Minibinder design against a DUF5618 domain-containing protein from Bacteroidota

The surface that the binder covers on this DUF5618 domain-containing protein combines a helical patch rich in leucine and tyrosine with two loops that mix hydrophobic and acidic side chains.

Target sequence: MKTKKQKENPWQYIDNAKQTLKTKAIKHGEFYTYPKYVKTAGHQAWTGVLLALDELMKYKGIVIKGRKDIDDYRNFVAKQNKKILDYLNSAYNYLHLLMGYDGDLDTNTAKRGLELAEHIIHWVEKQLPENYFHQKN

Starting minibinder, 83 residues: ESAMTRFYRFLKKYGYSELRLKYAGKPEEFRPALREMLLKRAGLSEEDADRMVAVDMAYMYAEYLGLTEEEAAEIVEEVLAEQ

The site draws on two stretches of the target, His28 to Pro35 and Asn93 to Asp106. Each round makes one mutation in the baseline, the best binder design up to that point. All structures and binding effects here are computed estimates that only experiments could confirm.

Round 1. Y14H replaces a tyrosine in helix 1, whose contacts are unknown because the starting design cannot be placed reliably on the target. The mutation is expected to enhance affinity greatly and enters the baseline. His14 makes no consistent contact with the target, so the interface does not explain the gain. An indirect effect on the binder's own packing is possible.

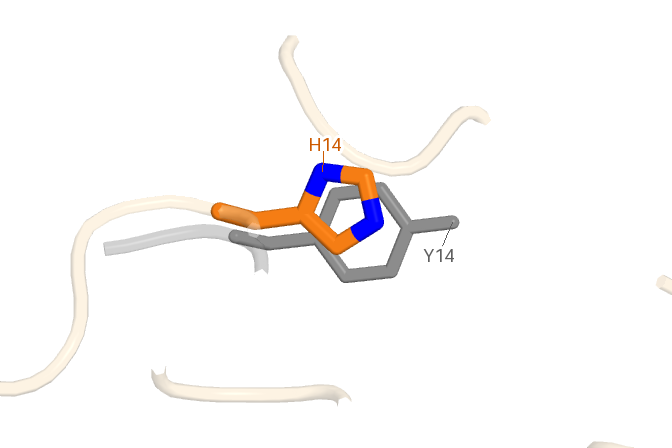
Y14H, with no target residue near enough to draw; close-ups show the old side chain in gray, the new one in orange and target residues in blue. These views use one predicted model apiece and draw its polar contacts as dashes; the text counts only contacts that most of the models share.

Round 2. A24I changes a loop alanine that rests against target Leu97 and Leu98. The variant underperforms badly in silico and is dropped. It has no reliable binding mode, which suggests that a bulky, β-branched side chain does not fit here, even against hydrophobic partners.

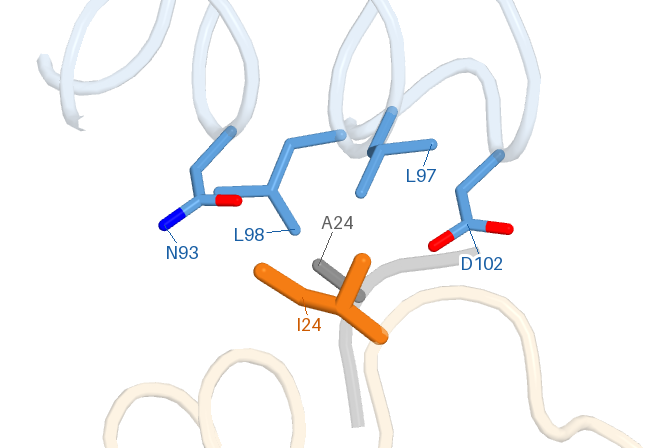
A24I beside target Asn93, Leu97, Leu98 and Asp102.

Round 3. M60H replaces a helix 4 methionine that touches target Leu105. This is expected to help and is carried forward. His60 keeps that contact, adds target Pro35 and makes a backbone hydrogen bond with target Lys39. Binder Lys12 gains a salt bridge to target Glu30, and binder Tyr59 engages target Thr33 and Pro35, although some helix 1 contacts are lost. A compact ring may sit better here than a flexible chain.

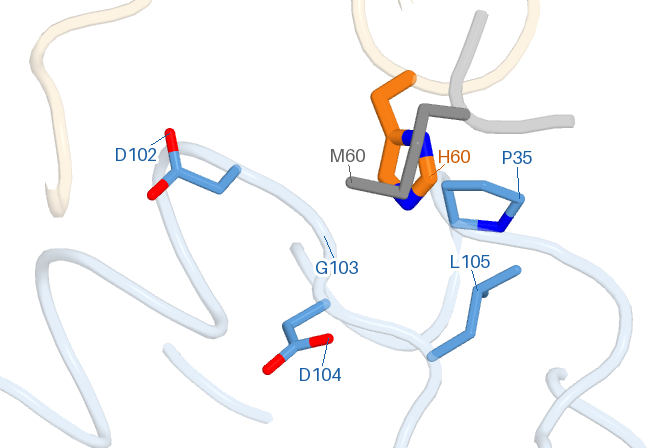
M60H with target Pro35 and Asp102 through Leu105.

Round 4. K12L changes a helix 1 lysine that forms salt bridges with target Glu30 and Asp106 and lies against Phe31. It is expected to reduce affinity sharply, so lysine stays. Leucine preserves only the Phe31 contact, and binder Tyr59 also loses contacts. The likely cause is the removal of a positive charge from between two acidic side chains.

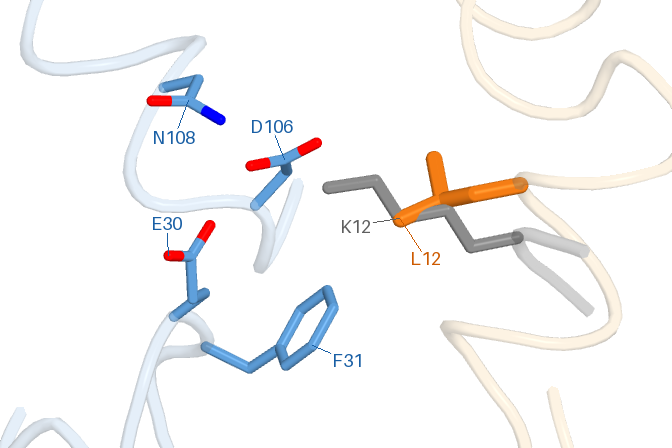
K12L among target Glu30, Phe31, Asp106 and Asn108.

Round 5. H60W puts tryptophan in place of the histidine that contacts target Pro35, Lys39 and Leu105. In silico, it underperforms by a wide margin and is discarded. The binder can no longer be placed with confidence, perhaps because the double ring is too large for the space.

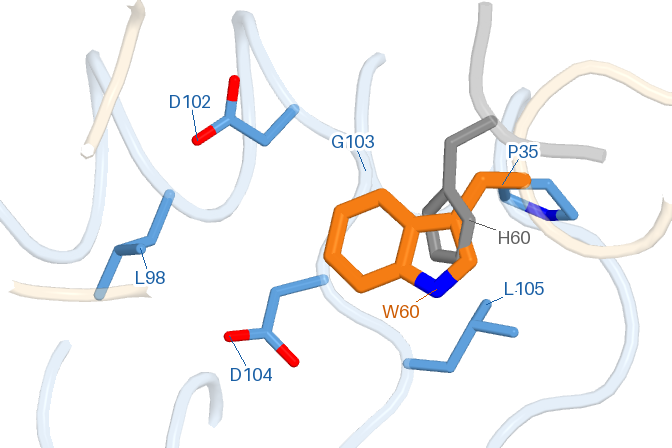
H60W near target Pro35, Leu98, Asp102 and Leu105.

Round 6. R20L replaces a helix 2 arginine that only grazes target Leu98, Asp102 and Asp104. The mutation is expected to hurt severely and is not kept. No dependable complex is predicted. The arginine's light contacts hardly explain this, but its charge may complement the two aspartates without a steady salt bridge.

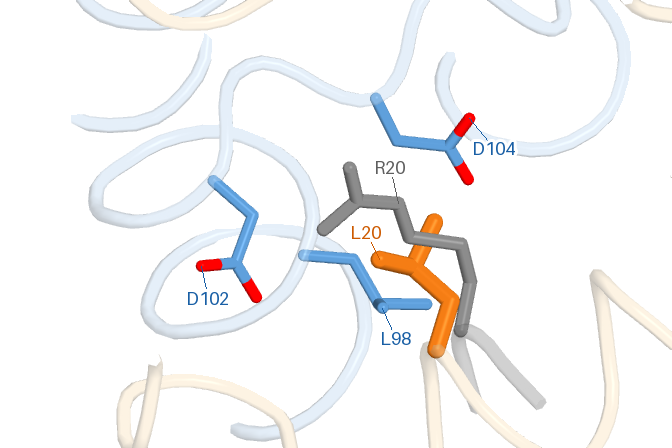
R20L facing target Leu98, Asp102 and Asp104.

Round 7. R20Y exchanges the same arginine, at the edge of target Leu98 and the aspartates, for an aromatic residue with a hydroxyl group. It underperforms heavily in silico, and the baseline stands. The binding mode is again uncertain, suggesting that a neutral hydrogen bond donor cannot substitute for the charge.

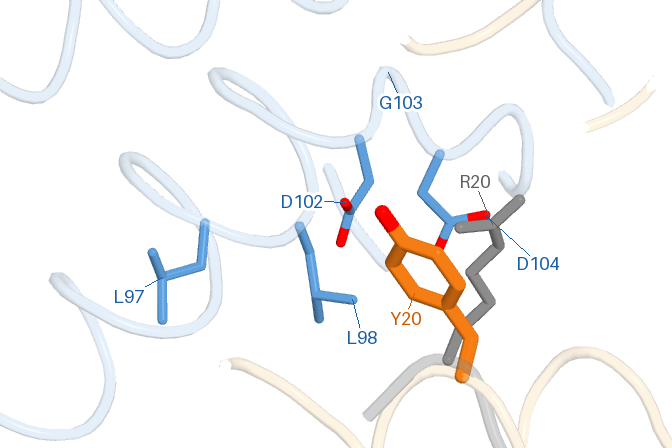
R20Y laid onto the baseline pose, with target Leu97, Leu98, Asp102 and Asp104.

Round 8. R20K places lysine where arginine brushes target Leu98, Asp102 and Asp104. This is expected to reduce affinity, so arginine remains. Lys20 lies against target Leu98 and Asp104, but binder Lys12 loses its bridge to Glu30 and binder Tyr59 leaves Thr33 and Pro35. The penalty is smaller than with leucine or tyrosine, so charge probably matters, with arginine's reach or broad guanidinium group adding something more.

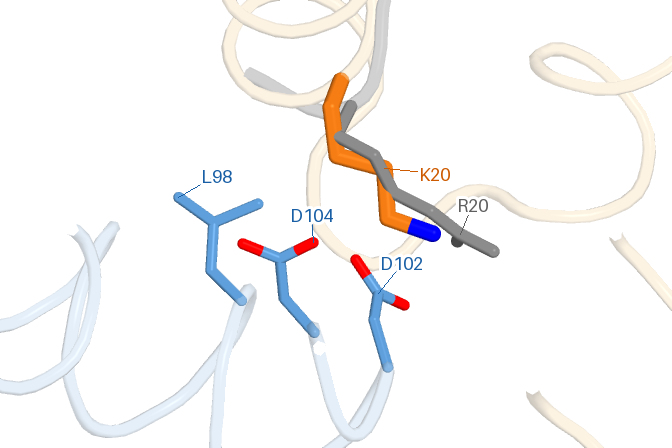
R20K alongside target Leu98, Asp102 and Asp104.

Round 9. T5V alters a helix 1 threonine in marginal contact with target Phe31. The variant outperforms in silico and becomes the baseline. Val5 nestles against target His28 and Phe31, while binder Arg9 gains a Phe31 contact and takes over the Glu30 salt bridge from Lys12. Binder Tyr59 releases target Thr33 and Pro35. Swapping a hydroxyl for a methyl preserves the branched shape and probably suits the aromatic neighbours better.

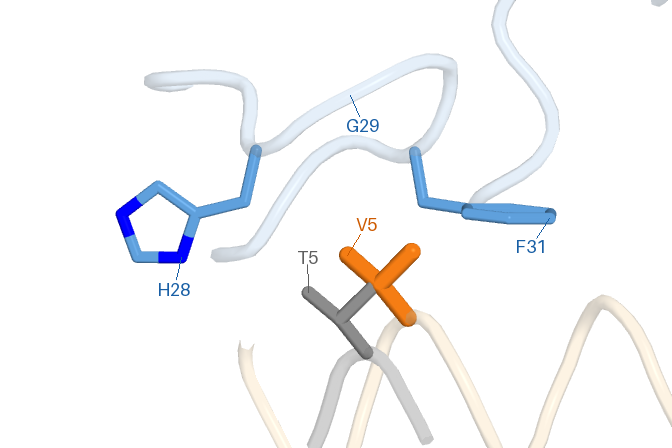
T5V next to target His28, Gly29 and Phe31.

Round 10. K40E reverses the charge of a helix 3 lysine that has no lasting contact with the target. It is expected to hurt and is set aside. Glu40 makes no steady contact either. Binder Val5 and Lys12 lose packing on the target's Phe31 loop, although binder Arg20 gains a salt bridge to Asp102. The effect seems indirect, possibly reflecting a more negative binder facing an acidic site.

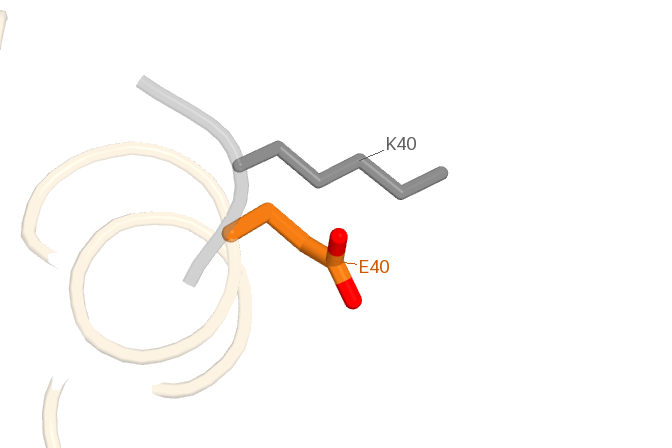
K40E, with no target residue close enough to appear.

Round 11. Y23F removes the hydroxyl from a helix 2 tyrosine that just reaches target Asp102. The design underperforms in silico, so tyrosine is retained. Phe23 touches Asp102 just as lightly. Binder Arg20 and Tyr59 gain contacts, while Val5 and Arg9 come away from target Phe31. Nothing at position 23 itself explains the loss.

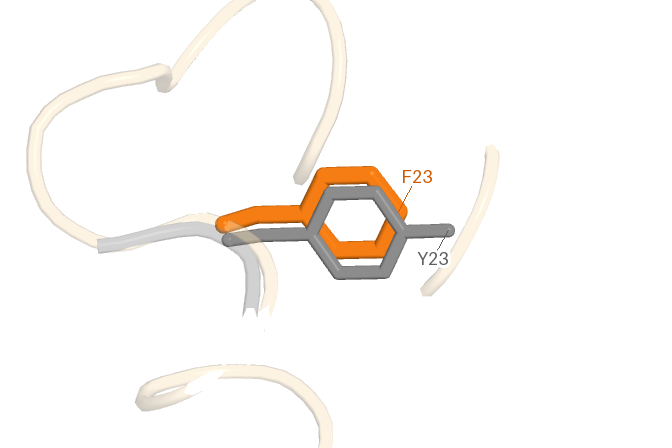
Y23F, with no target residue within drawing range.

Round 12. G25L adds a side chain to a loop glycine that makes a backbone hydrogen bond with target Asp102. It is expected to reduce affinity greatly and is rejected. The prediction no longer settles on a binding mode. Leucine may crowd the target or disfavor a backbone turn that glycine adopts easily.

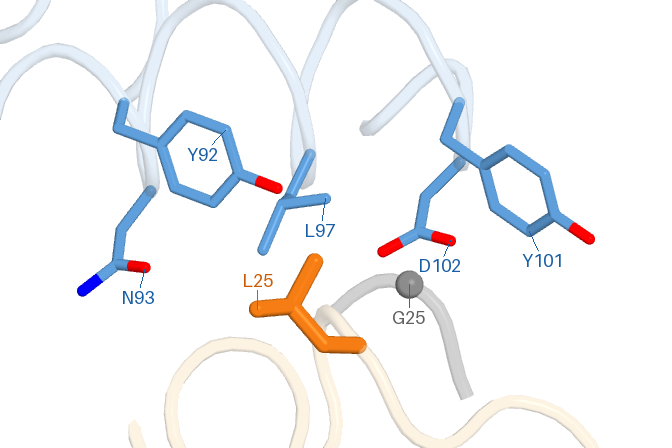
G25L laid onto the baseline pose, with target Tyr92, Leu97, Tyr101 and Asp102.

Round 13. L21K changes a helix 2 leucine that leans on target Tyr94. This is expected to hurt, and leucine stays. Lys21 maintains the packing and adds a hydrogen bond to Tyr94, but binder Arg9 loses its contacts with target Glu30 and Phe31. The new bond may not repay those losses or the cost of partly burying a charge.

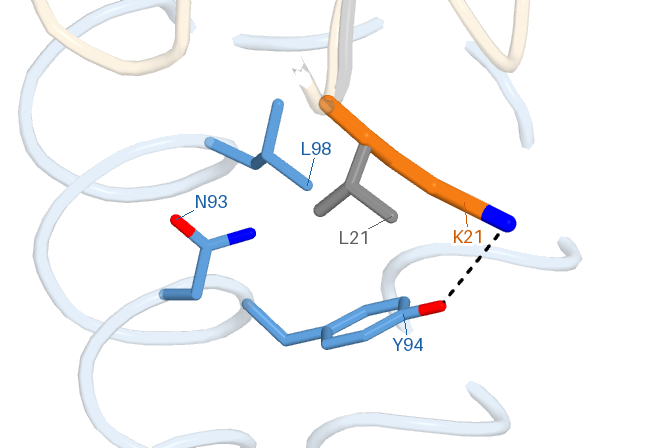
L21K with target Asn93, Tyr94 and Leu98.

Round 14. R20Y returns on a baseline that now includes Val5, with the arginine still skimming target Leu98, Asp102 and Asp104. It again underperforms severely in silico and is dropped. No reliable placement emerges, so the added helix 1 packing apparently cannot compensate for losing arginine.

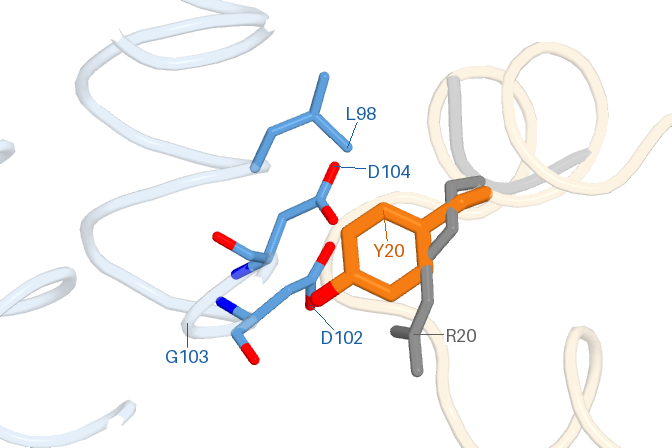
R20Y overlaid on the baseline pose, near target Leu98, Asp102, Gly103 and Asp104.

Round 15. A24P substitutes proline for the loop alanine on target Leu97 and Leu98. Predicted affinity is about unchanged, and the baseline keeps alanine. Pro24 touches both leucines. Elsewhere, gains such as a hydrogen bond from binder Ser17 to target Asp106 accompany losses at binder Met4, Val5 and Arg9. Proline's compact ring seems to fit where isoleucine does not.

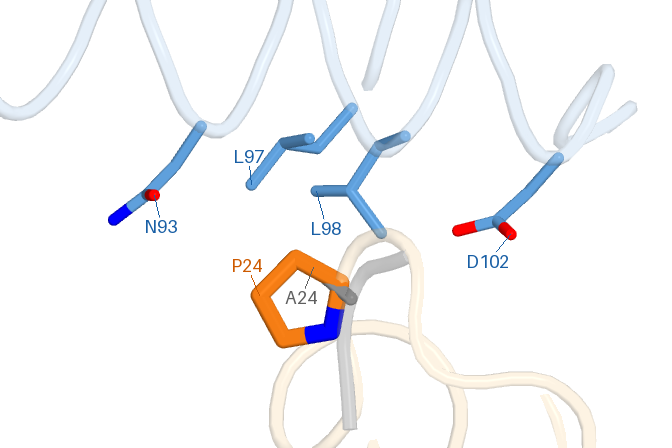
A24P beside target Asn93, Leu97, Leu98 and Asp102.

Round 16. V5L lengthens the side chain that meets target His28 and Phe31. The mutation is expected to reduce affinity and is not adopted. Leu5 reaches both partners, but binder Arg9 no longer lies against Phe31. Valine's smaller size may let the two binder residues share that ring.

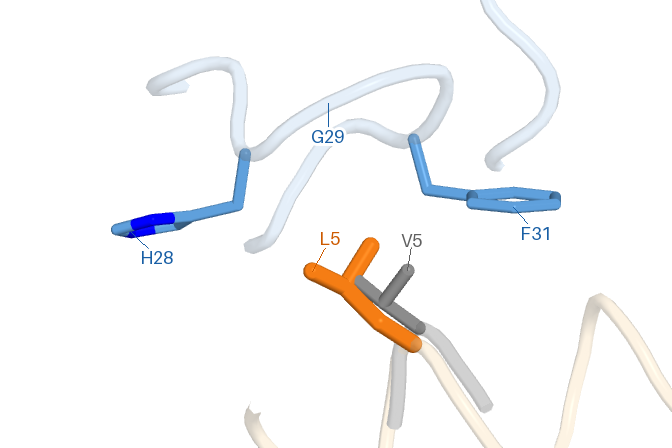
V5L next to target His28, Gly29 and Phe31.

Round 17. H60N replaces the helix 4 histidine, which in this baseline rests on target Leu105. The variant underperforms in silico, leaving histidine in place. Asn60 hydrogen bonds to the backbone of target Asp102 but gives up Leu105, suggesting that the packing is worth more than the polar contact.

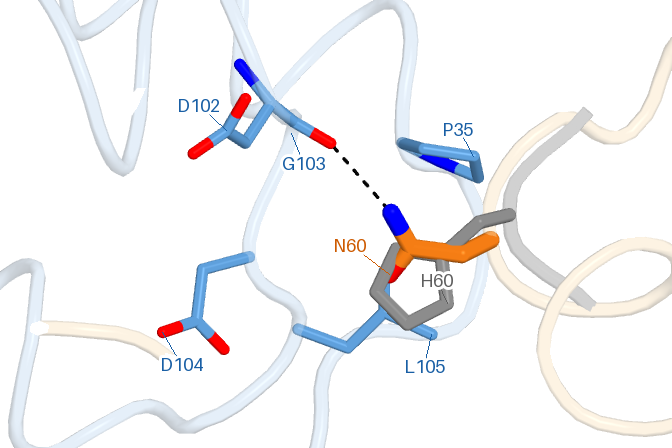
H60N with target Pro35 and Asp102 through Leu105.

Round 18. P27E changes a helix 3 proline that sits against target Tyr101. It is expected to hurt greatly, and proline is kept. Glu27 loses the tyrosine contact and brings a negative charge close to target Asp102. Repulsion and lost packing probably both contribute.

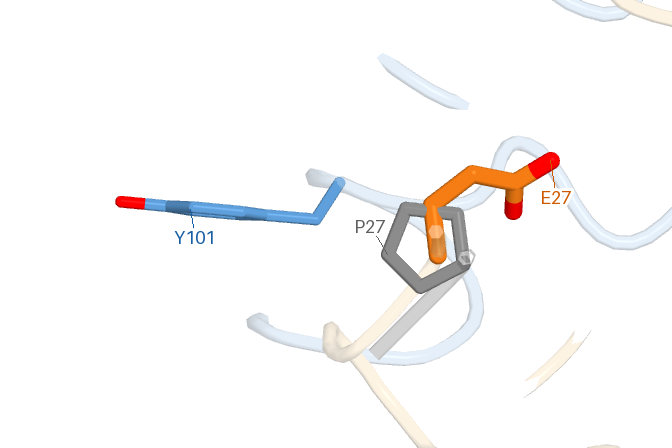
P27E opposite target Tyr101.

Round 19. G25E puts glutamate at the loop glycine that hydrogen bonds to target Asp102. In silico it underperforms by a large margin and is discarded. The complex becomes poorly defined. Charge repulsion may contribute, but neutral leucine fares similarly, so limited space or backbone geometry is the likelier shared cause.

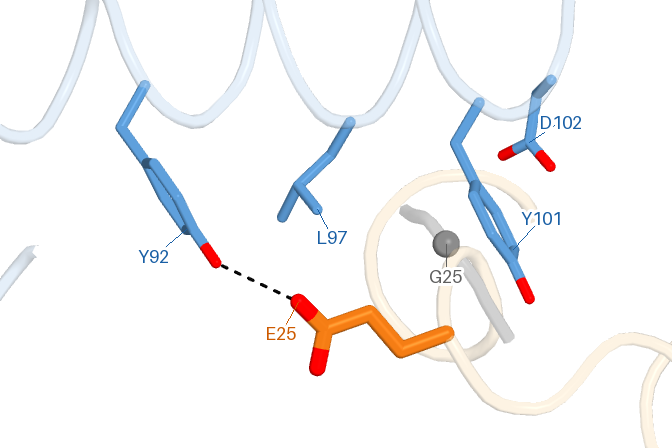
G25E among target Tyr92, Leu97, Tyr101 and Asp102.

The best design overall is Y14H/M60H/T5V, the baseline since round 9. It far outperforms the starting design in silico, and its interface is predicted with confidence.

Final sequence: ESAMVRFYRFLKKHGYSELRLKYAGKPEEFRPALREMLLKRAGLSEEDADRMVAVDMAYHYAEYLGLTEEEAAEIVEEVLAEQ

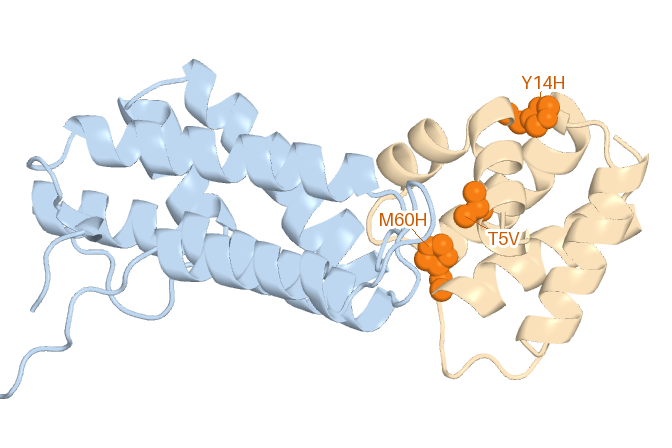
The final complex, with the target in pale blue, the binder in pale orange and the Y14H/M60H/T5V side chains as orange spheres.

The predictions favor a binder whose helix 1 surrounds target Phe31 and pairs with the acids beside it. That means a small hydrophobic residue at position 5, valine being the best tried, and positive charges at Arg9 and Lys12 for target Glu30 and Asp106. Binder Met4 and Tyr8 add packing, although they and Arg9 are untested by mutation. Histidine is preferred to tyrosine at position 14, for reasons the contacts do not reveal.

Across the rest of the site, the predictions favor binder Leu21 on target Tyr94, compact alanine or proline at 24 on Leu97 and Leu98, Gly25 at Asp102, Pro27 on Tyr101 and the medium-sized ring of His60 on Leu105. They also favor keeping binder Arg20, Tyr23 and Lys40, despite little or no direct contact. They disfavor bulky side chains at 24, 25 and 60, lost positive charge, added acids near target Asp102, and hydrogen bonds gained at the expense of existing packing.